Engineer: The target is a group II intron maturase-specific domain-containing protein from Bacilli: MTKPNDPDMKFLGFGFFKDYQADLYKARPHQKKSLESLKFKLKQLTRKNWSVDTKYQVERINQLIRGWVKYFRVGYMKKTALGKIDAHTRFRLRMCIWKKWKTAKNRRRNLIKLGMDRYSAYKNSHTSKGVARTAYSWILTTTITNERLAKFGLISGEQHYIKVHT

The starting design is a 66-residue minibinder: YDEVSELFDQLFDVVIDAAAESDSPSVARIIDRYERRFNAAVMRGASPDEPRRIIREYREALAANQ

Structure prediction before any mutation:
């Protein structure tokens, strides 16, 4: 149950892990299993053969991240890992979006719509790079930007973690 | 899909695990160096052999740092 800004949840969750030495020892194996589970579940929610609306897909990703951060916010894991998890999620979601566009015509149209010049959009819509290279490269990182994904509703696990701990 | 997609997932897995365990400056430098090298190989359109080699070297550099 995720309730940002709930004073009772903030106090209860934070106080539970105040004994740093005992908490680190007991929590470390649990946190590693939990991290692996999160990575696995994020990959499932971004699998290439899942034909769902992107908005629904993002809602499911958000639910997973909020639930995970709420219950696994013990200070063993470094905050920078959440930023790297966010980068991986964005990469996989860009792959999903590129695949949903399917045809060179749709890809060109959407790249132009997202601010790419006509020449580059024409050239890159016919790329032979494959979905992973395209999603990791400037082709999608400068069009399906972090800001656009956030405006579409994708949350940042890193920012949510900071929010819960303040 | 292809071998390249698996290599990207491996890159992210290595980076996430390293970042989760350490915020030391030496680990941060290793992460930054190998992410830049991987990105440069991708931008050149290199064959999968080059990114695969970079990931292998990355794992070795992190292991040697421990």
């Amino acid at each position: 149950m995720t309730k940002p800004n709930d004073p009772d949840m903030k106090f209860l969750g934070f106080g539970f892990f105040k004994d740093y030495q005992a908490d680190l020892y007991k929590a470390r194996p649990h946190q590693k299993k939990s991290l692996e589970s999160l990575k696995f579940k994020l990959k499932q929610l971004t699998r290439k053969n899942w034909s769902v609306d992107t908005k629904y897909q993002v809602e499911r990703i958000n639910q997973l991240i909020r639930g995970w951060v709420k219950y696994f916010r013990v200070g063993y894991m470094k905050k920078t890992a959440l930023g790297k998890i966010d980068a991986h999620t964005r990469f996989r979601l860009r792959m999903c979006i590129w695949k949903k566009w399917k045809t060179a015509k749709n890809r060109r149209r959407n790249l132009i719509k997202l601010g790419m010049d006509r020449y580059s959009a024409y050239k890159n819509s016919h790329t032979s790079k494959g979905v992973a290279r395209t999603a990791y490269s400037w082709i999608l990182t400068t069009t399906i930007t972090n800001e656009r994904l956030a405006k579409f509703g994708l949350i940042s696990g890193e920012q949510h973690y900071i929010k819960v701990h303040t | 899909y292809d071998e390249v997609s698996e290599l990207f997932d491996q890159l992210f897995d290595v980076v996430i695990d390293a970042a989760a365990e350490s915020d030391s400056p030496s680990v941060a430098r290793i992460i930054d160096r190998y992410e830049r090298r991987f990105n440069a190989a991708v931008m050149r359109g290199a064959s999968p052999d080059e990114p695969r080699r970079i990931i292998r070297e990355y794992r070795e550099a992190l292991a040697a740092n421990q």

Where do they meet?

Analyst: The binder's first helix lies along a mostly helical, positively charged site. Its Phe8, Phe12 and Ile16 cover target residues including Leu35, Ile85, Phe91 and Tyr136. Binder Asp9 forms salt bridges with target Lys43 and Arg92, and binder Asp13 and Asp17 with target Lys39. The second helix reaches target Lys84, Arg133 and Tyr136. All structures and binding outcomes here are computed, not measured.

Engineer: Is Asp23→Gln, in the loop after the binder's first helix, predicted to strengthen or weaken binding?

Analyst: Neither; predicted binding stays about the same. Both side chains rest against target Lys78, which suggests that this contact does not need a negative charge. The starting design remains the running best.

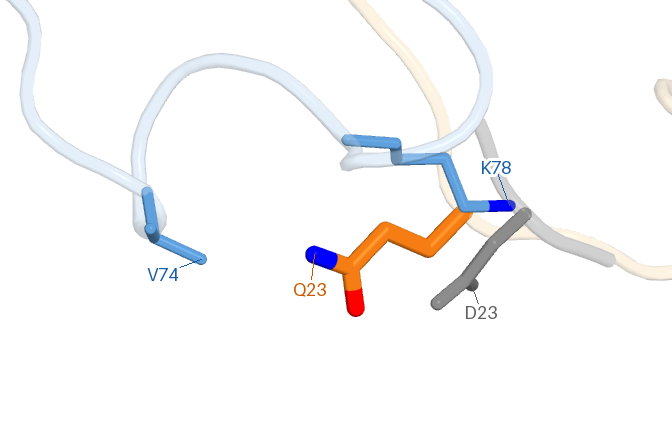
Asp23→Gln near target Val74 and Lys78, with the old side chain gray, the new one orange and target residues blue. Only one of the repeated predictions is pictured each time, with dashes for its possible hydrogen bonds; the text counts only contacts that most of the models share.

Engineer: Would Ser5→Leu, in the first helix, be considered an affinity-maturing mutation?

Analyst: Yes, it is predicted to mature affinity. Serine only grazes target Ala132, whereas leucine nestles against target Lys48, Phe91, Met95 and Ala132, probably burying more nonpolar surface. Binder Asp2 also gains a salt bridge to target Lys48, though binder Tyr1 leaves that lysine and binder Asp9 loses its bridge to target Lys43. Leu5 is carried forward.

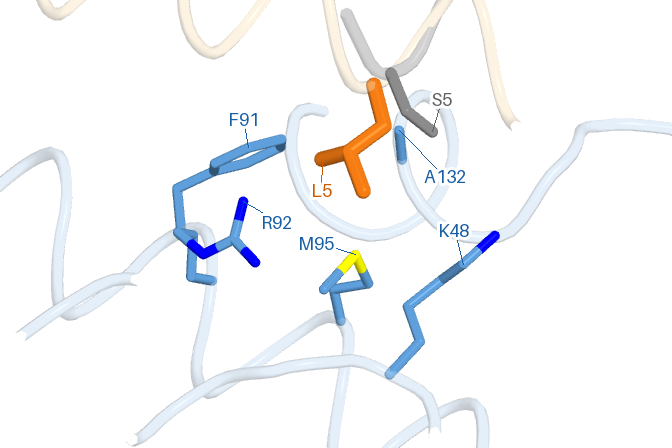
Ser5→Leu with target Lys48, Phe91, Arg92, Met95 and Ala132.

Engineer: True or false: relative to the running best, Asp9→Thr in the first helix would favor binding.

Analyst: False; it is predicted to disfavor binding strongly. Aspartate hydrogen-bonds to target His88 and pairs with target Arg92. Neutral threonine cannot form that salt bridge, a plausible cause, but the variant cannot be placed reliably on the target, so its contacts are unknown. Asp9 stays.

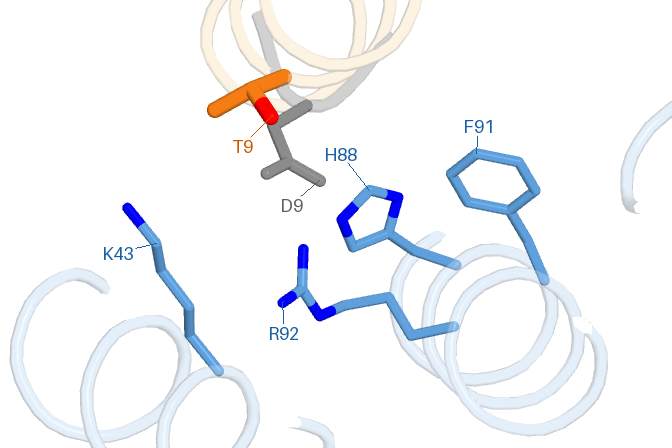
Asp9→Thr with target Lys43, His88, Phe91 and Arg92.

Engineer: Does Tyr1→Asp, at the binder's amino terminus, strengthen or weaken the complex?

Analyst: It is predicted to do neither. Tyrosine has no lasting contact, while aspartate meets target Gly130 and hydrogen-bonds to the backbone of target Val131. Binder Asp9 also regains its bridge to target Lys43. Contacts at an exposed chain end may be worth little, and the mutation is not kept.

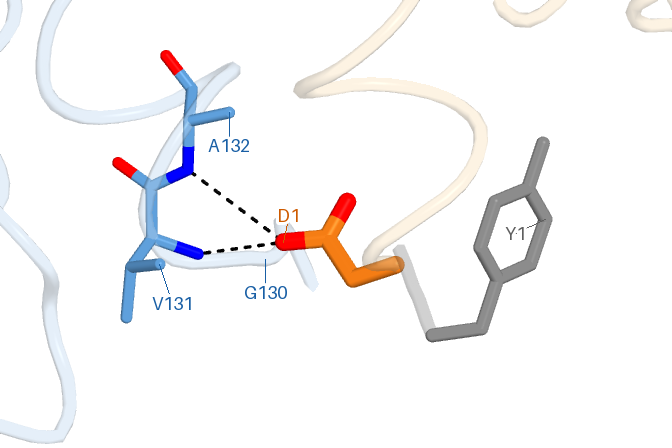
Tyr1→Asp with target Gly130, Val131 and Ala132, the old binder overlaid on the new pose.

Engineer: What is the expected binding outcome of Leu5→Ile?

Analyst: Probably diminished binding. Isoleucine keeps target Met95 and picks up target Val131, but loses leucine's contacts with target Lys48, Phe91 and Ala132. Binder Met43 newly touches target Lys129. Since both side chains are nonpolar and equal in size, shape seems to matter: branching next to the backbone may fit this patch less well. Leu5 stays.

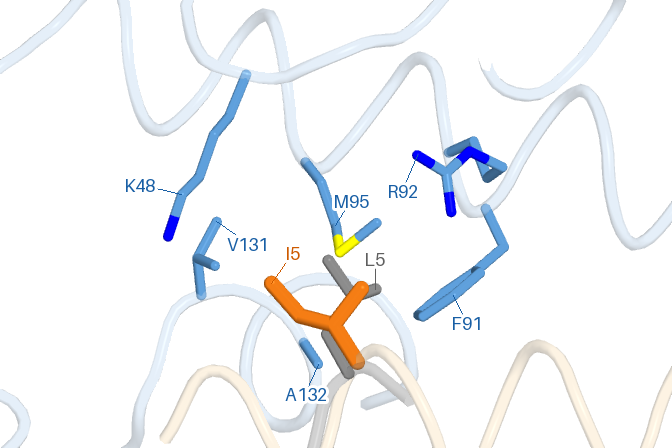
Leu5→Ile with target Lys48, Phe91, Met95, Val131 and Ala132.

Engineer: Suppose Glu21→Lys in the first helix and Pro25→Glu in the second are introduced together. What happens to binding?

Analyst: It is expected to weaken greatly. Glu21 lightly brushes target Arg28 and Lys78, lysine holds no contact, and position 25 has no stable target partner either way. Binder Asp17 loses its salt bridge to target Lys39, which binder Phe12 now touches. Lysine may be repelled by its basic neighbors, but this step cannot separate the mutations. Neither is kept.

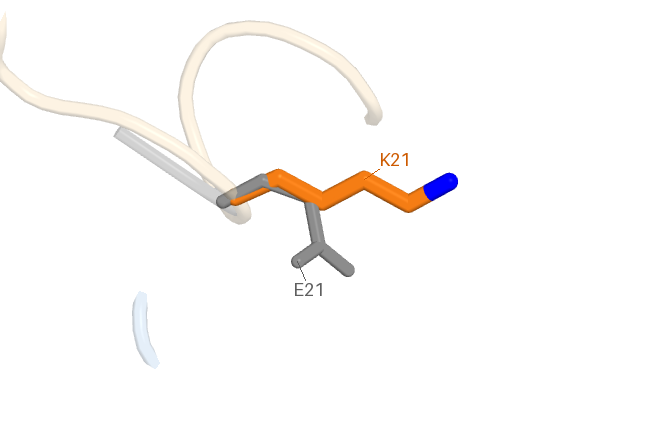
Glu21→Lys, the old binder overlaid on the new pose, with no target residue close enough to draw.

Engineer: Is Phe8→Ile, in the first helix, predicted to strengthen or weaken binding?

Analyst: It is predicted to strengthen it. Isoleucine touches the same target residues as the ring: Phe91, Ala132 and Tyr136. Meanwhile, binder Phe38 and Val42 gain contact with target Tyr136, and binder Asp9 recovers its bridge to target Lys43. The smaller side chain may let both helices settle closer. Ile8 joins Leu5 in the running best.

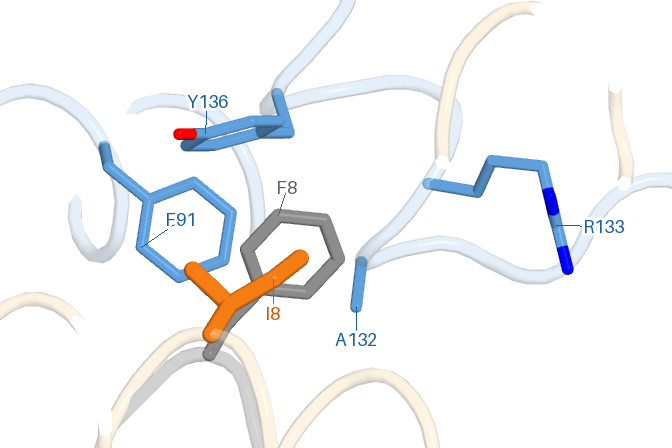
Phe8→Ile with target Phe91, Ala132, Arg133 and Tyr136.

Engineer: On this new background, would Tyr1→Asp count as affinity-maturing?

Analyst: No, predicted affinity stays flat. Tyrosine still has no settled partner, aspartate only skims target Gly130, and binder Asn39 loses a hydrogen bond to target Tyr136. The terminal residue again appears to matter little, and Tyr1 remains.

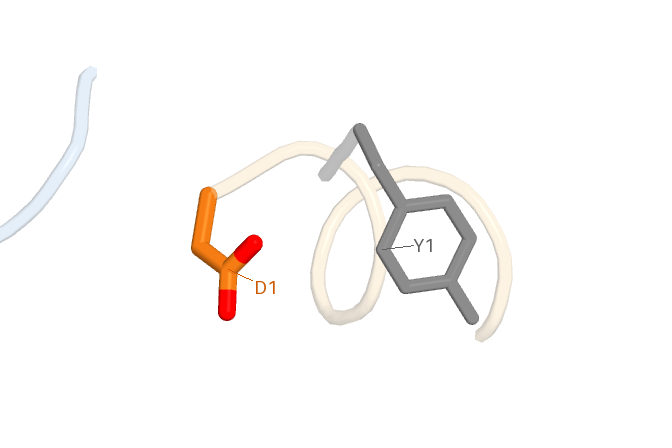
Tyr1→Asp, the old binder overlaid on the new pose, with no target residue within drawing range.

Engineer: True or false: Val4→Trp in the first helix, together with Asp23→Glu in the loop, would favor binding over the running best.

Analyst: False; the pair is predicted to disfavor binding. Tryptophan lies against target Arg133 as valine does, gaining no partner for its bulk. Glutamate keeps the contact with target Lys78 and adds a salt bridge to it. These contacts do not explain the decline, and neither mutation can be blamed alone. Both are dropped.

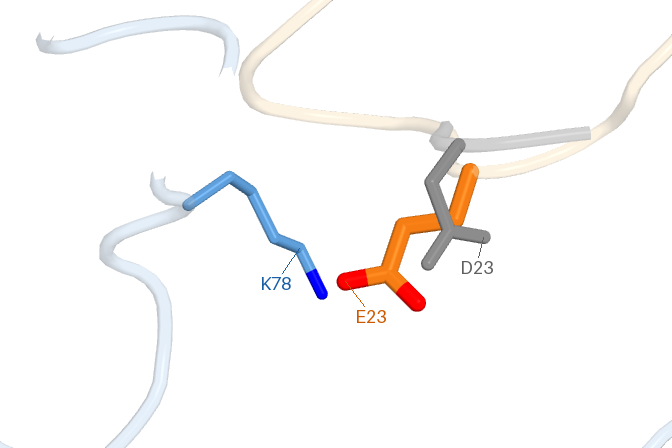
Asp23→Glu with target Lys78.

Engineer: Do Val4→Tyr and Phe12→Ser, both in the first helix, strengthen or weaken the complex?

Analyst: Together they are predicted to do neither. Tyrosine retains valine's contact with target Arg133. Phe12 spreads across target Ala87, His88, Phe91 and Tyr136, while serine keeps only His88 and hydrogen-bonds to it. That bond might offset the lost packing, or tyrosine might compensate. The running best is unchanged.

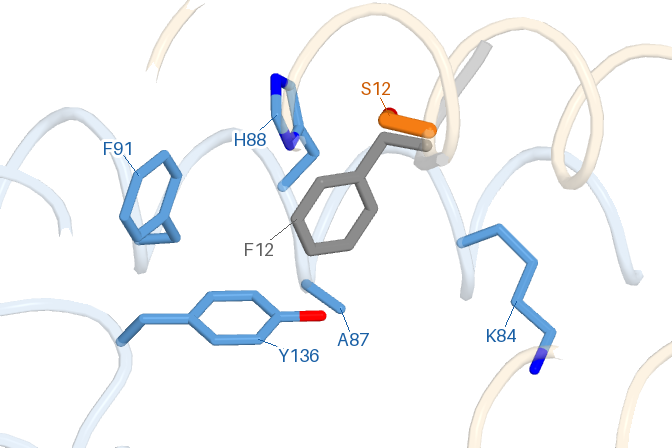
Phe12→Ser with target Lys84, Ala87, His88, Phe91 and Tyr136.

Engineer: What is the expected outcome of Leu11→Phe, in the same helix?

Analyst: Probably unchanged binding. Leucine just reaches target Tyr136, and phenylalanine finds no persistent contact, although binder Asp9 now also presses against target His88. Position 11 seems too peripheral for a larger ring to help, and Leu11 stays.

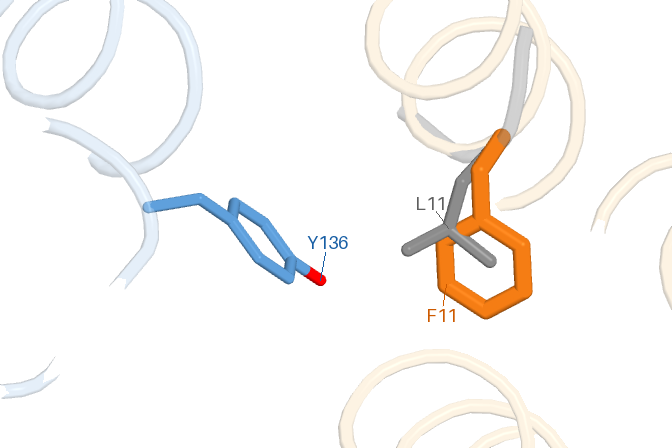
Leu11→Phe with target Tyr136.

Engineer: Suppose Glu21→Arg is introduced on its own. What happens to binding?

Analyst: It is predicted to weaken sharply. Glutamate's glancing contact with target Lys78 disappears, and binder Val42 loses its backbone hydrogen bond to target Arg133. Both variants with a positive residue at position 21 fare badly, and this one isolates the position. Charge near this basic surface probably matters even with little direct contact. Glu21 stays.

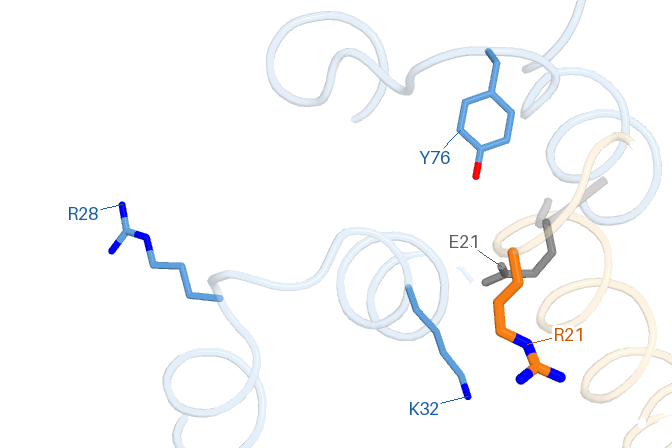
Glu21→Arg with target Arg28, Lys32 and Tyr76.

Engineer: Is Asn39→Phe, in the binder's second helix, predicted to strengthen or weaken binding?

Analyst: Neither; modelled binding is about level. Phenylalanine still leans on target Tyr136 but gives up asparagine's hydrogen bond to it. Binder Phe38 and Val42 lose touch with that tyrosine, while binder Met43 gains target Arg133. This looks like an even exchange, and Asn39 is retained.

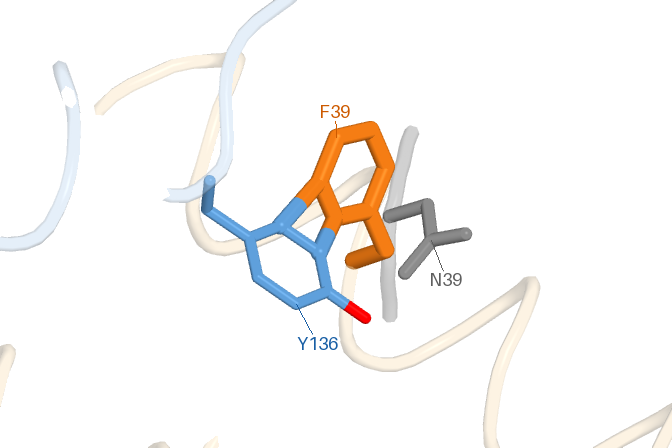
Asn39→Phe with target Tyr136.

Engineer: Would Asp2→Val, in the binder's opening loop, be considered affinity-maturing?

Analyst: No, it erodes predicted affinity severely. Aspartate forms a salt bridge with target Lys48, and valine puts nothing lasting in its place. Binder Leu5 and Ile8 also lose target Ala132, and binder Phe12 loses target Phe91. Farther along, binder Ile16 gains target Ala81 and binder Asp23 bridges to target Lys78. The Asp2 charge pair may hold the start of the helix against the nonpolar patch. Asp2 stays.

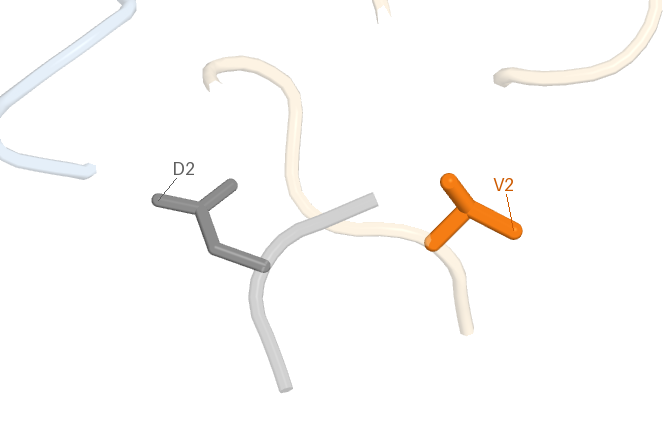
Asp2→Val, the old binder overlaid on the new pose, with no target residue near enough to show.

Engineer: True or false: relative to the running best, Val15→Ser in the first helix plus Pro51→Leu in the third would favor binding.

Analyst: True, according to the prediction. Serine touches target Lys84 as valine does, and neither residue at position 51 engages the target. Binder Asp9 adds packing against target His88, while binder Asn39 loses its hydrogen bond to target Tyr136. Serine may suit a charged neighbor, or removing proline may steady the third helix, but the contacts do not settle which matters. Both are carried forward.

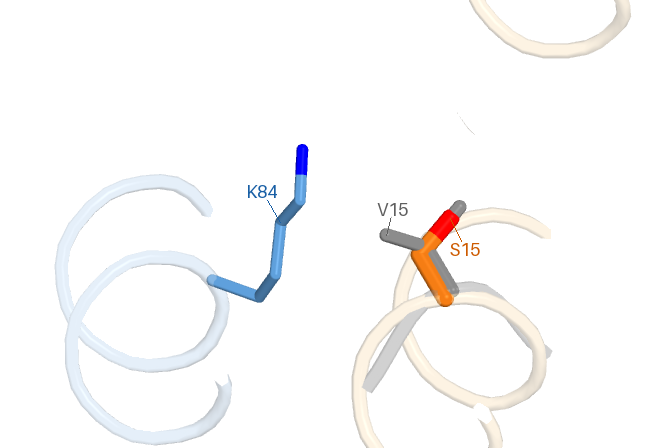
Val15→Ser with target Lys84.

Engineer: Does Ser15→Lys strengthen or weaken the complex?

Analyst: It weakens the modelled complex. Lysine, like serine, sits against target Lys84, so like charges may repel. Binder Asp9 loses its bridge to target Lys43 and its packing against target His88, and binder Phe12 trades target Ala87 for Ile85. Gains between binder Ile16 and target Ala81, and binder Asn39 and target Tyr136, apparently do not compensate. Ser15 stays.

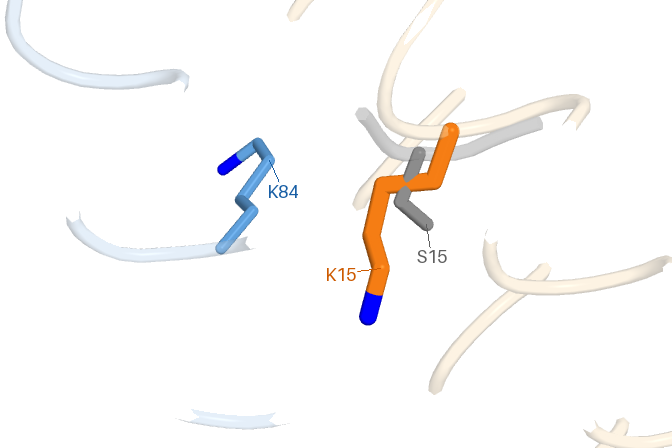
Ser15→Lys with target Lys84.

Engineer: Which design ranks best overall?

Analyst: The one carrying Ser5→Leu, Phe8→Ile, Val15→Ser and Pro51→Leu. Its predicted binding is far better than the start's, and its interface is modelled with confidence. Its sequence is: YDEVLELIDQLFDVSIDAAAESDSPSVARIIDRYERRFNAAVMRGASPDELRRIIREYREALAANQ

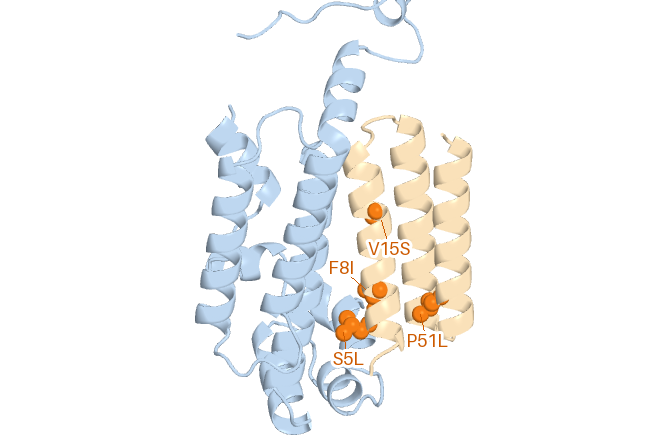
The whole final complex, with the target pale blue, the binder pale orange and side chains that differ from the start as orange spheres.

Engineer: What does this target want from a binder?

Analyst: The predictions favor a helix with a well-fitted nonpolar face bordered by acidic residues. Against target Phe91, Met95, Ala132 and Tyr136, fit seems to count more than bulk: leucine is preferred at binder position 5 and isoleucine at 8. Binder Phe12 and Ile16 extend that face, although serine at 12 is tolerated alongside Tyr4. From the second helix, Phe38, Asn39 and Val42 gather around target Tyr136.

The clearest preferences for acidic side chains are binder Asp2 by target Lys48, binder Asp9 by target Lys43, His88 and Arg92, and binder Glu21, which bridges to target Arg28 in the final complex. Binder Ser15 and Leu51 are favored as a pair.

The predictions argue against positive charge at binder positions 15 and 21, valine at 2, isoleucine at 5, threonine at 9, and Trp4 combined with Glu23. The mutations tried at positions 1, 11 and 39 make little predicted difference.